Side-chain choices for a nanobody against a bacterial transposase

The target is a bacterial transposase, or possibly one domain of it. Its sequence: MIGPSGNVRVYLACGVTDMRRGIDGLSALVETVVKEAPGSGAIFGFRGKRADRIKLLWWDGQGFCLFYKILERGYFPWPTAKEGVAHLTQAQLSMLVEGIDWRRPAWTSAPARTG

The binder is a nanobody, starting from this sequence: EVQLVESGGGLVQPGGSLRLSCAASGRTLSRSVMAWYRQAPGKGRELVAGISSGGSTKYADSVKGRFTISRDNAKNTLYLQMNSLRPEDTAVYYCAASAVAVIGDNPFAEDIFDYWGQGTLVTVSS

Predicted complex (target, then binder):
């Protein structure tokens, strides 16, 4: 399960993030860009110039956790820098981590042929 | 300050064995992902073996069946047992650890590792 259970707030840092940053760097972006406490229990999402990968950061009650996913095909749809911060519902988060267009429910690549 | 210090490298004949150790200090890494990477002359750095906090492991195809990664959380130490060594295993071996728990499909991607050791040289030669 990604993030703490229950009614968890989800924020995306819009635009391109320098994904070479370590956890301290990403935590700083939560404070400076998202304007939230990194340890709040909310889930904070980042995507860089390469659209095939994301990082999700959250505090799980014992420490920080990072979810890191690289798609074999397709891309993660991401809000532009103009939007600043985007809020996602739990349903949208579930779509995001599966590579579905969370704004318009559809995969960002064609499904593989099924048997 | 987190430090990773590798030891156990050296010169060994083909078919021989070595055991690498990586002692971590400054923070308990029990929730971290840890891994061994290596870099041969003229090549990029490559994953050799990784171990999650839950004990799940991954090995490069070239070392499967010959190398075993393990960790001792009480000693804050990562190990790599290298058996049946080949000249192609000659490289500087690096210990790496994440600062946080990491999950997802790619928990051993190089860019999740926040801490790196200075490396220990392994030379496999007659």
């Amino acid at each position: 399960m990604i993030g703490p259970s229950g009614n968890v707030r989800v924020y995306l840092a819009c635009g391109v993030t320098d994904m070479r940053r370590g956890i301290d760097g990403l935590s700083a972006l939560v404070e400076t860009v998202v304007k939230e406490a990194p340890g709040s229990g909310a889930i904070f999402g980042f995507r860089g110039k390469r659209a095939d990968r994301i990082k999700l950061l959250w505090w799980d009650g014992q420490g920080f956790c990072l979810f890191y996913k690289i798609l074999e095909r397709g891309y993660f749809p991401w809000p532009t820098a103009k939007e600043g911060v985007a809020h996602l519902t739990q349903a949208q988060l579930s779509m995001l981590v599966e590579g579905i267009d969370w704004r318009r429910p559809a995969w960002t690549s064609a499904p593989a042929r099924t048997g | 300050e987190v430090q990773l210090v590798e030891s156990g490298g050296g010169l060994v004949q083909p078919g021989g064995s070595l055991r690498l150790s990586c002692a971590a200090s400054g923070r308990t890494l029990s929730r971290s992902v840890m891994a061994w990477y290596r870099q041969a002359p003229g090549k990029g750095r490559e994953l050799v073996a990784g171990i999650s906090s839950g004990g799940s492991t991954k090995y490069a195809d070239s070392v499967k069946g010959r190398f075993t990664i393990s960790r001792d959380n009480a000693k804050n130490t990562l190990y790599l047992q290298m058996n049946s060594l080949r000249p192609e295993d000659t490289a500087v071996y690096y210990c790496a650890a994440s600062a946080v728990a990491v999950i997802g499909d790619n928990p051993f991607a190089e860019d999740i590792f926040d801490y790196w050791g200075q490396g220990t040289l392994v030379t496999v030669s007659s």

The site lies mostly on the target's strands, where Trp58 and the stretch from Phe64 to Ile70 offer a largely hydrophobic surface. It also takes in the target's helical Ile23 and charged residues such as Asp60. The nanobody lays its CDR3 loop along that stretch, backbone to backbone, and reaches Asp60 with CDR1. Numbering is sequential along each chain and follows no antibody scheme.

All structures and changes in binding here are computed, not measured. Each variant is made from the best design so far, the incumbent, and compared with it.

1. The binder's Val100 rests against target Ile23 and Phe64. Could glutamate in its place give a tighter hold? No, the predicted hold is far looser. No reliable binding pose emerges, probably because burying a charge among these hydrophobic residues is costly.

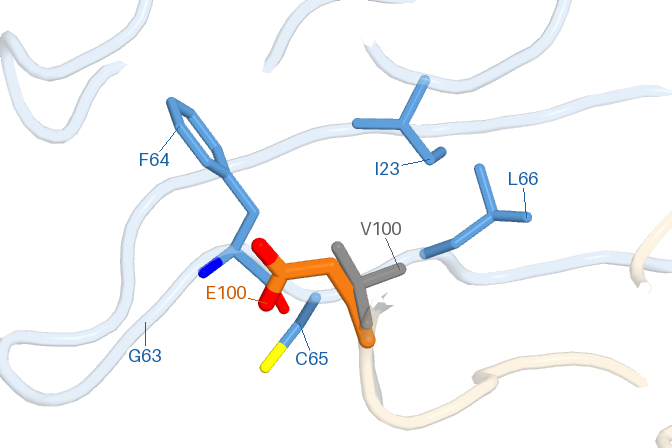
Glutamate (orange) in place of Val100 (gray), overlaid on the incumbent's pose, with target Ile23, Phe64 and Leu66 in blue. Only one of the repeated predictions is pictured each time, with dashes for its possible hydrogen bonds; the discussion ignores those that don't recur across predictions.

2. The binder's Gly104 only grazes target Phe67 and Tyr68. Is a variant with lysine here a stronger or weaker binder? Much weaker, by prediction. The model finds no convincing complex, which suggests that the loop needs glycine's small size or backbone freedom.

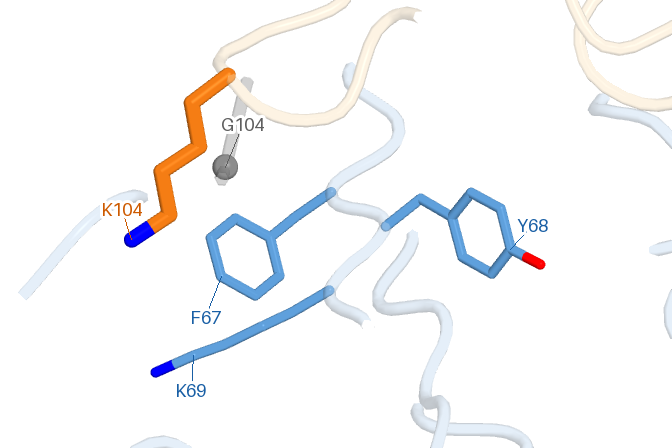
Lysine in place of Gly104, with target Phe67, Tyr68 and Lys69.

3. The binder's Ile103 lies against target Trp58 and Phe67, while its backbone hydrogen-bonds to those of Leu66 and Tyr68. Does phenylalanine in its place leave binding better or worse? Better, as computed, and this variant becomes the incumbent. Phe103 keeps the backbone bonds and contacts target Trp58 and Cys65. Its broad ring may cover this hydrophobic patch more fully.

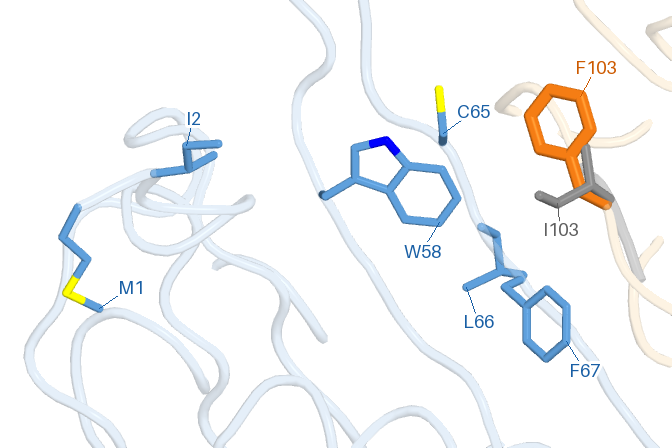
Phenylalanine in place of Ile103, with target Trp58, Cys65 and Phe67.

4. The binder's Asn106 touches target Ile70 and hydrogen-bonds to its backbone. Could isoleucine in place of Asn106 tighten the hold? No, the modelled hold stays similar, so the edit is not kept. Ile106 has no lasting contact, and the binder loses some contacts with target Leu66 and Tyr68. Gains elsewhere may compensate, including a bond from binder Asp105 to that same Ile70 backbone.

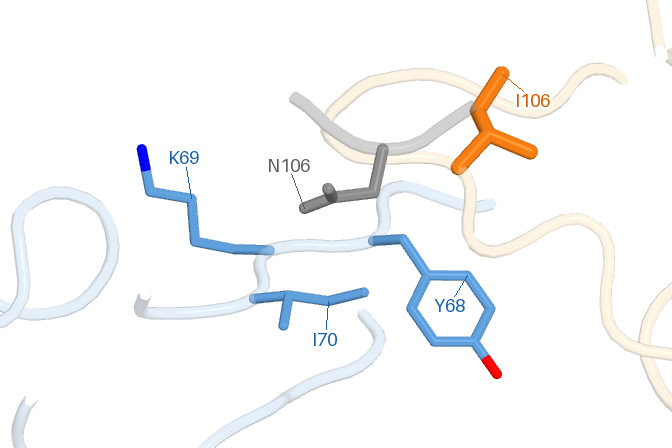
Isoleucine in place of Asn106, with target Tyr68, Lys69 and Ile70.

5. The binder's Val102 leans on target Leu66. Does serine in its place make a stronger or weaker binder? A far weaker one is predicted, with no dependable pose. Small, polar serine probably gives up both hydrophobic contact and valine's preference for an extended backbone.

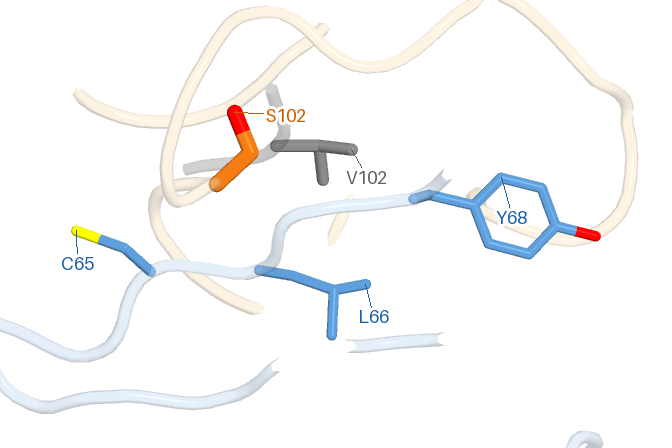
Serine in place of Val102, overlaid on the incumbent's pose, with target Cys65, Leu66 and Tyr68.

6. The binder's Ala101 pairs its backbone with that of target Leu66. Is binding better or worse with valine in place of Ala101? Worse, in the prediction, and the binder's placement becomes uncertain. Valine branches right beside the backbone and may crowd the pairing.

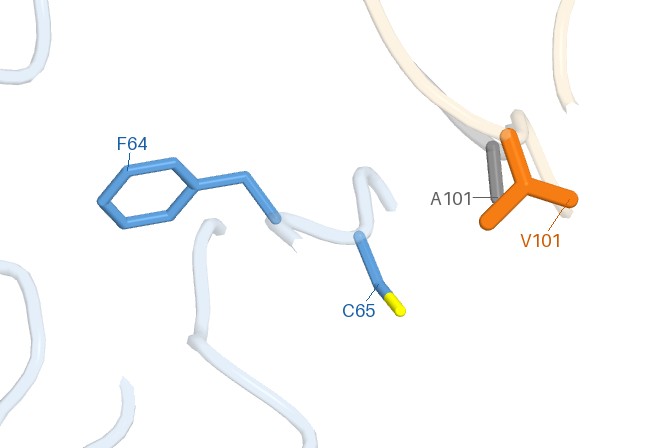
Valine in place of Ala101, with target Phe64 and Cys65.

7. In the incumbent, the binder's Asp114 just brushes target Gly22. Could phenylalanine here give a tighter hold? No, the computed hold is much looser, and no clear pose remains. So faint a contact does not explain the loss, although in the starting design this aspartate hydrogen-bonds to the backbone of target Ile23, which a phenyl ring cannot do.

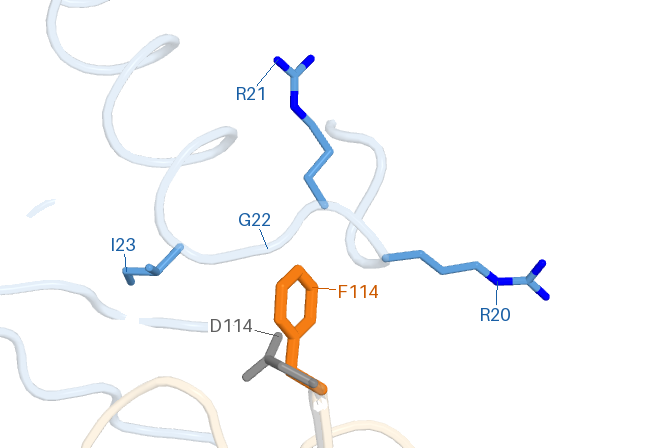
Phenylalanine in place of Asp114, overlaid on the incumbent's pose, with target Arg20, Arg21, Gly22 and Ile23.

8. Is the binder stronger or weaker with isoleucine in place of Ala101, the backbone partner of target Leu66? Weaker, by prediction. As with valine, the model cannot place the binder with confidence, and branching next to the backbone is again a plausible cause.

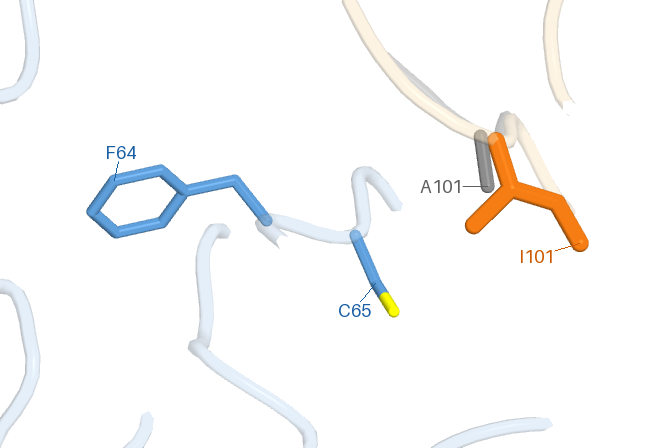
Isoleucine in place of Ala101, with target Phe64 and Cys65.

9. Does glutamine in place of Ala101, at that same backbone link to target Leu66, leave binding better or worse? Neither; predicted binding is about equal, and the incumbent stays. Gln101 keeps the link, while binder Phe103 gains contact with target Phe67 and binder Ile112 with target Leu66. Glutamine is long but unbranched at its base, so shape near the backbone seems to matter more than size.

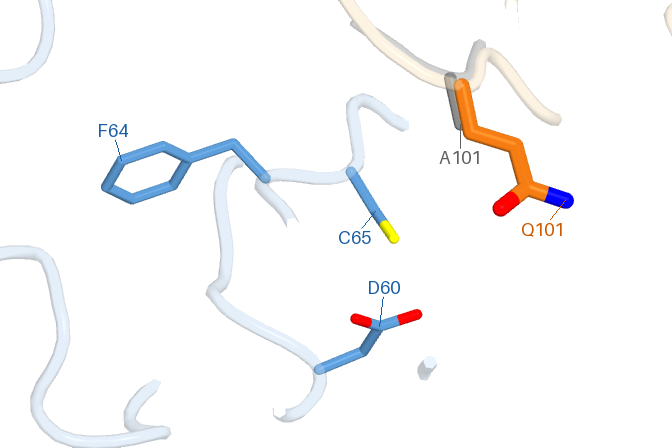
Glutamine in place of Ala101, with target Asp60, Phe64 and Cys65.

10. The binder's Asp111 forms a salt bridge with target Arg53, and both touches and hydrogen-bonds to target Tyr68. Could tyrosine in place of Asp111 tighten the hold? No, a far looser hold is expected. The variant has no trustworthy pose, probably because a bulky neutral ring replaces the charge that pairs with the arginine.

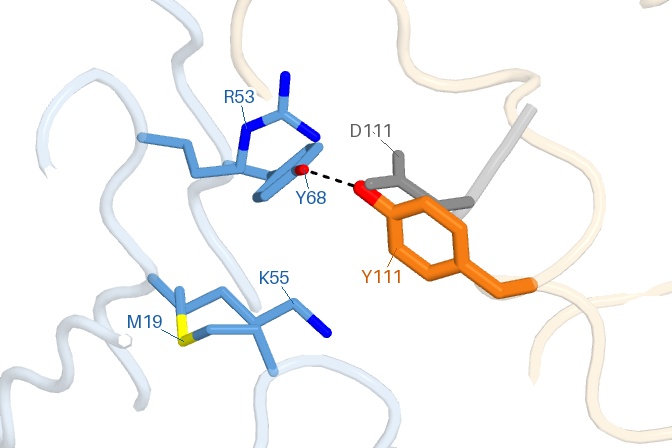
Tyrosine in place of Asp111, with target Arg53, Lys55 and Tyr68.

11. In CDR1, the binder's Arg31 makes a salt bridge with target Asp60. Is a variant with valine here stronger or weaker? Much weaker, as modelled, with no well-defined complex. Valine has neither arginine's reach nor its charge, so the bridge looks like an important anchor.

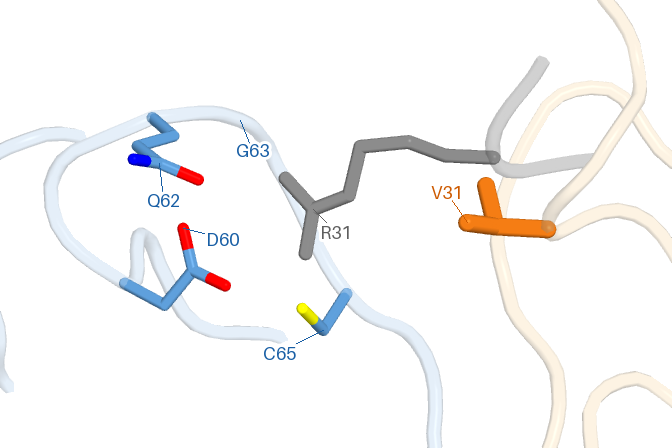
Valine in place of Arg31, with target Asp60 and Gln62.

12. The binder's Val100 contacts target Ile23 and Phe64, and its Phe103 contacts target Trp58 and Cys65 while pairing with the strand's backbone. Does tyrosine in place of both leave binding better or worse? Far worse, by prediction, and the pose is unresolved. A ring may be too large at 100, or a hydroxyl unwelcome at 103, but the two effects cannot be separated.

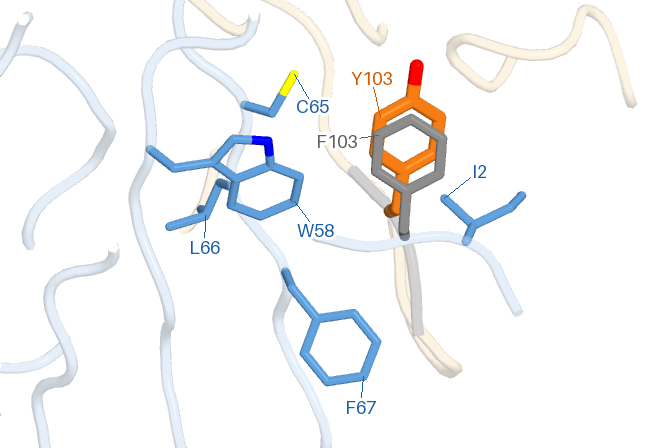
Tyrosine in place of Phe103, with target Trp58, Cys65 and Phe67.

13. The binder's Val100 sits against target Ile23 and Phe64, and its Asp111 engages target Arg53 and Tyr68. Could alanine in place of Val100, together with glutamate in place of Asp111, give a tighter hold? Yes, the predicted hold is far tighter, and both edits enter the incumbent. Ala100 keeps valine's contacts and adds target Cys65. Glu111 keeps aspartate's and adds a hydrogen bond from its own backbone to target Lys55. The binder's Ala99, Asn106 and Ile112 also gain packing against target Ile23, Tyr68 and Leu66, respectively. A smaller side chain may let the loop settle closer while a longer acid reaches its partner more easily, but neither edit can be credited alone.

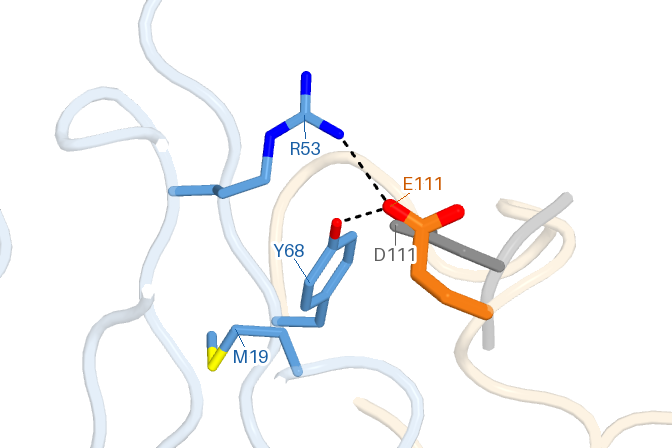
Glutamate in place of Asp111, with target Met19, Arg53 and Tyr68.

14. The binder's Ile112 now nestles against target Leu66 and Tyr68. Does valine in its place make a stronger or weaker binder? Stronger, as computed, and this variant takes over as incumbent. Val112 keeps both partners, while binder Val102 loses its contact with Leu66. The shorter side chain may fit more comfortably, though the contacts do not explain the gain.

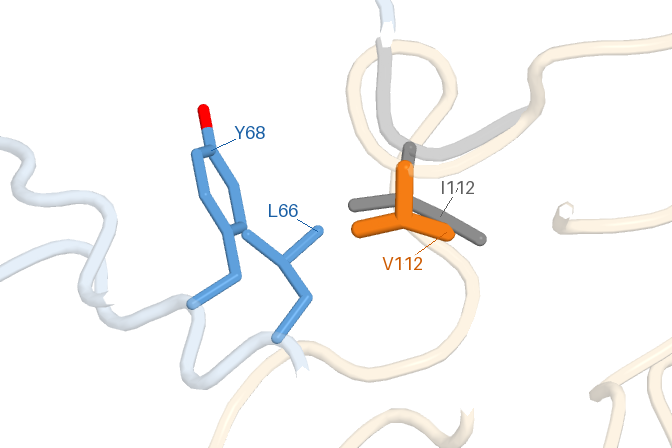
Valine in place of Ile112, with target Leu66 and Tyr68.

15. In this incumbent, the binder's Asp114 hydrogen-bonds to the backbone of target Ile23. Is binding better or worse with valine in place of Asp114? Predicted binding is far worse, with no credible pose. Valine's side chain cannot make that bond, which is the likely cost.

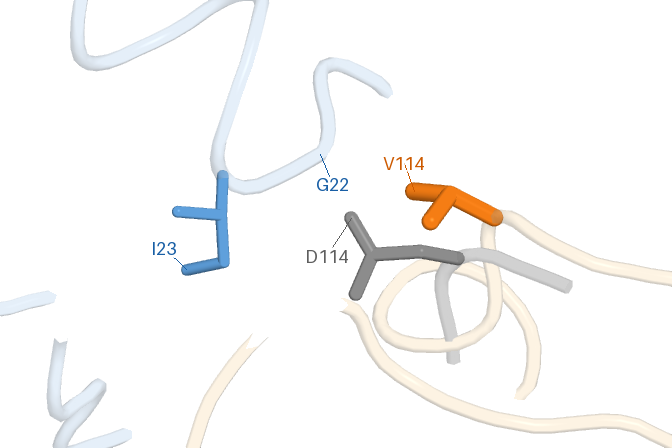
Valine in place of Asp114, with target Gly22 and Ile23.

16. Besides its backbone pairing, the binder's Phe103 now covers target Trp58, Cys65 and Phe67, while Asp114 bonds to target Ile23. Could valine in place of Phe103 and leucine in place of Asp114 tighten the hold? No, the modelled hold is much looser and the placement unreliable. Lost aromatic packing may contribute, but the other variants at 114 suggest that losing aspartate could be enough.

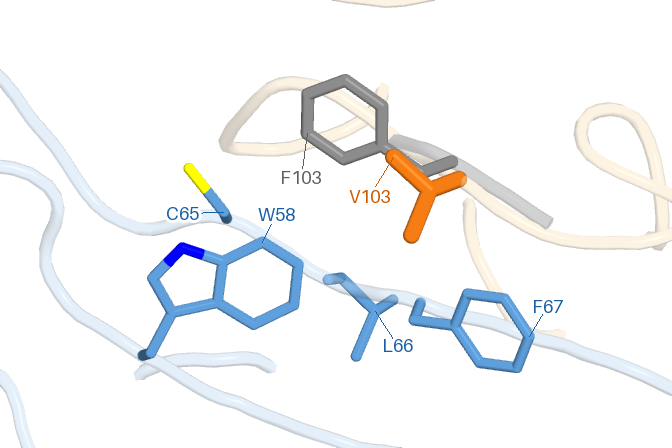
Valine in place of Phe103, overlaid on the incumbent's pose, with target Trp58, Cys65 and Phe67.

17. Is the binder stronger or weaker with threonine in place of Asp114, its link to the backbone of target Ile23? Far weaker, by prediction. Thr114 only skims target Gly22 and Ile23, and the bond is gone, although binder Ala101 and Val102 gain contact with target Cys65 and Leu66, respectively. Polarity alone seems insufficient without aspartate's charge or geometry.

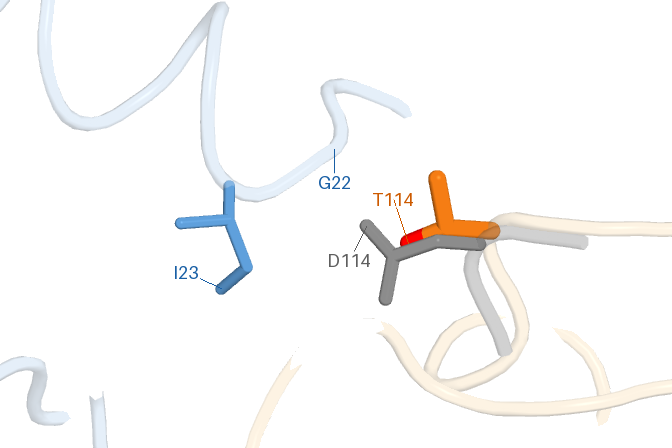
Threonine in place of Asp114, with target Gly22 and Ile23.

18. The binder's Ala101 now shares backbone hydrogen bonds with both Phe64 and Leu66 of the target. Does proline in its place leave binding better or worse? Worse, as computed. Pro101 keeps the Leu66 bond and touches target Cys65 but loses the Phe64 bond, presumably because proline has no backbone hydrogen to donate. Binder Ala100 also loses contact with target Cys65, and Phe103 with target Phe67.

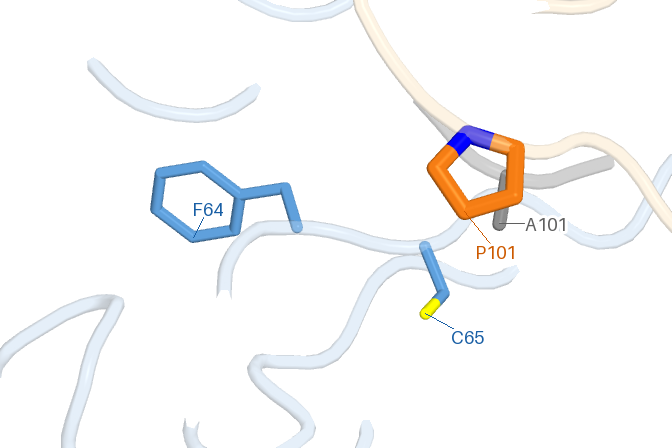
Proline in place of Ala101, with target Phe64 and Cys65.

The best design overall is variant 14, which is predicted to bind far better than the start and has a confidently modelled interface. It carries alanine in place of Val100, phenylalanine in place of Ile103, glutamate in place of Asp111 and valine in place of Ile112.

Its sequence: EVQLVESGGGLVQPGGSLRLSCAASGRTLSRSVMAWYRQAPGKGRELVAGISSGGSTKYADSVKGRFTISRDNAKNTLYLQMNSLRPEDTAVYYCAASAAAVFGDNPFAEEVFDYWGQGTLVTVSS

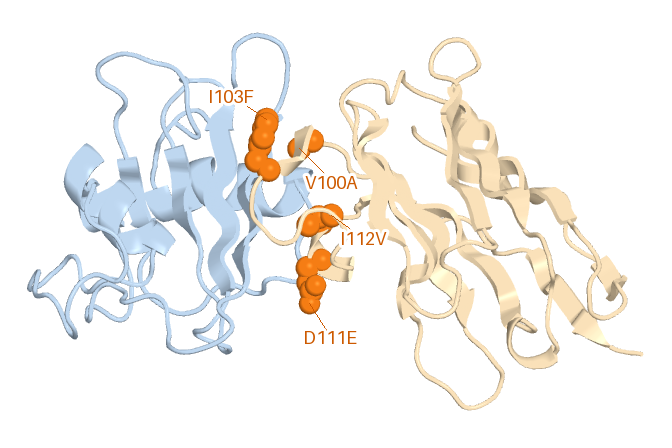
The final complex, with the target in pale blue, the binder in pale orange and the side chains that differ from the start as orange spheres.

Against this target, the predictions favor a CDR3 that pairs its backbone with the target strand at Phe64, Leu66 and Tyr68 and lines it with hydrophobic side chains of suitable size. On the binder, that means phenylalanine at 103, valine at 102 and 112, and alanine at 100, the last tested only alongside glutamate at 111. Binder position 101 suits alanine and tolerates glutamine, 104 is best left as glycine, and 106 accepts isoleucine about as well as asparagine.

Around this core, the predictions favor three charged anchors on the binder: arginine at 31 for target Asp60, an acid at 111 for target Arg53, and aspartate at 114 for the backbone of target Ile23. They argue against neutral replacements for those anchors, a charge at 100, serine at 102, lysine at 104, tyrosines at 100 and 103 together, and, at 101, proline or a side chain that branches beside the backbone.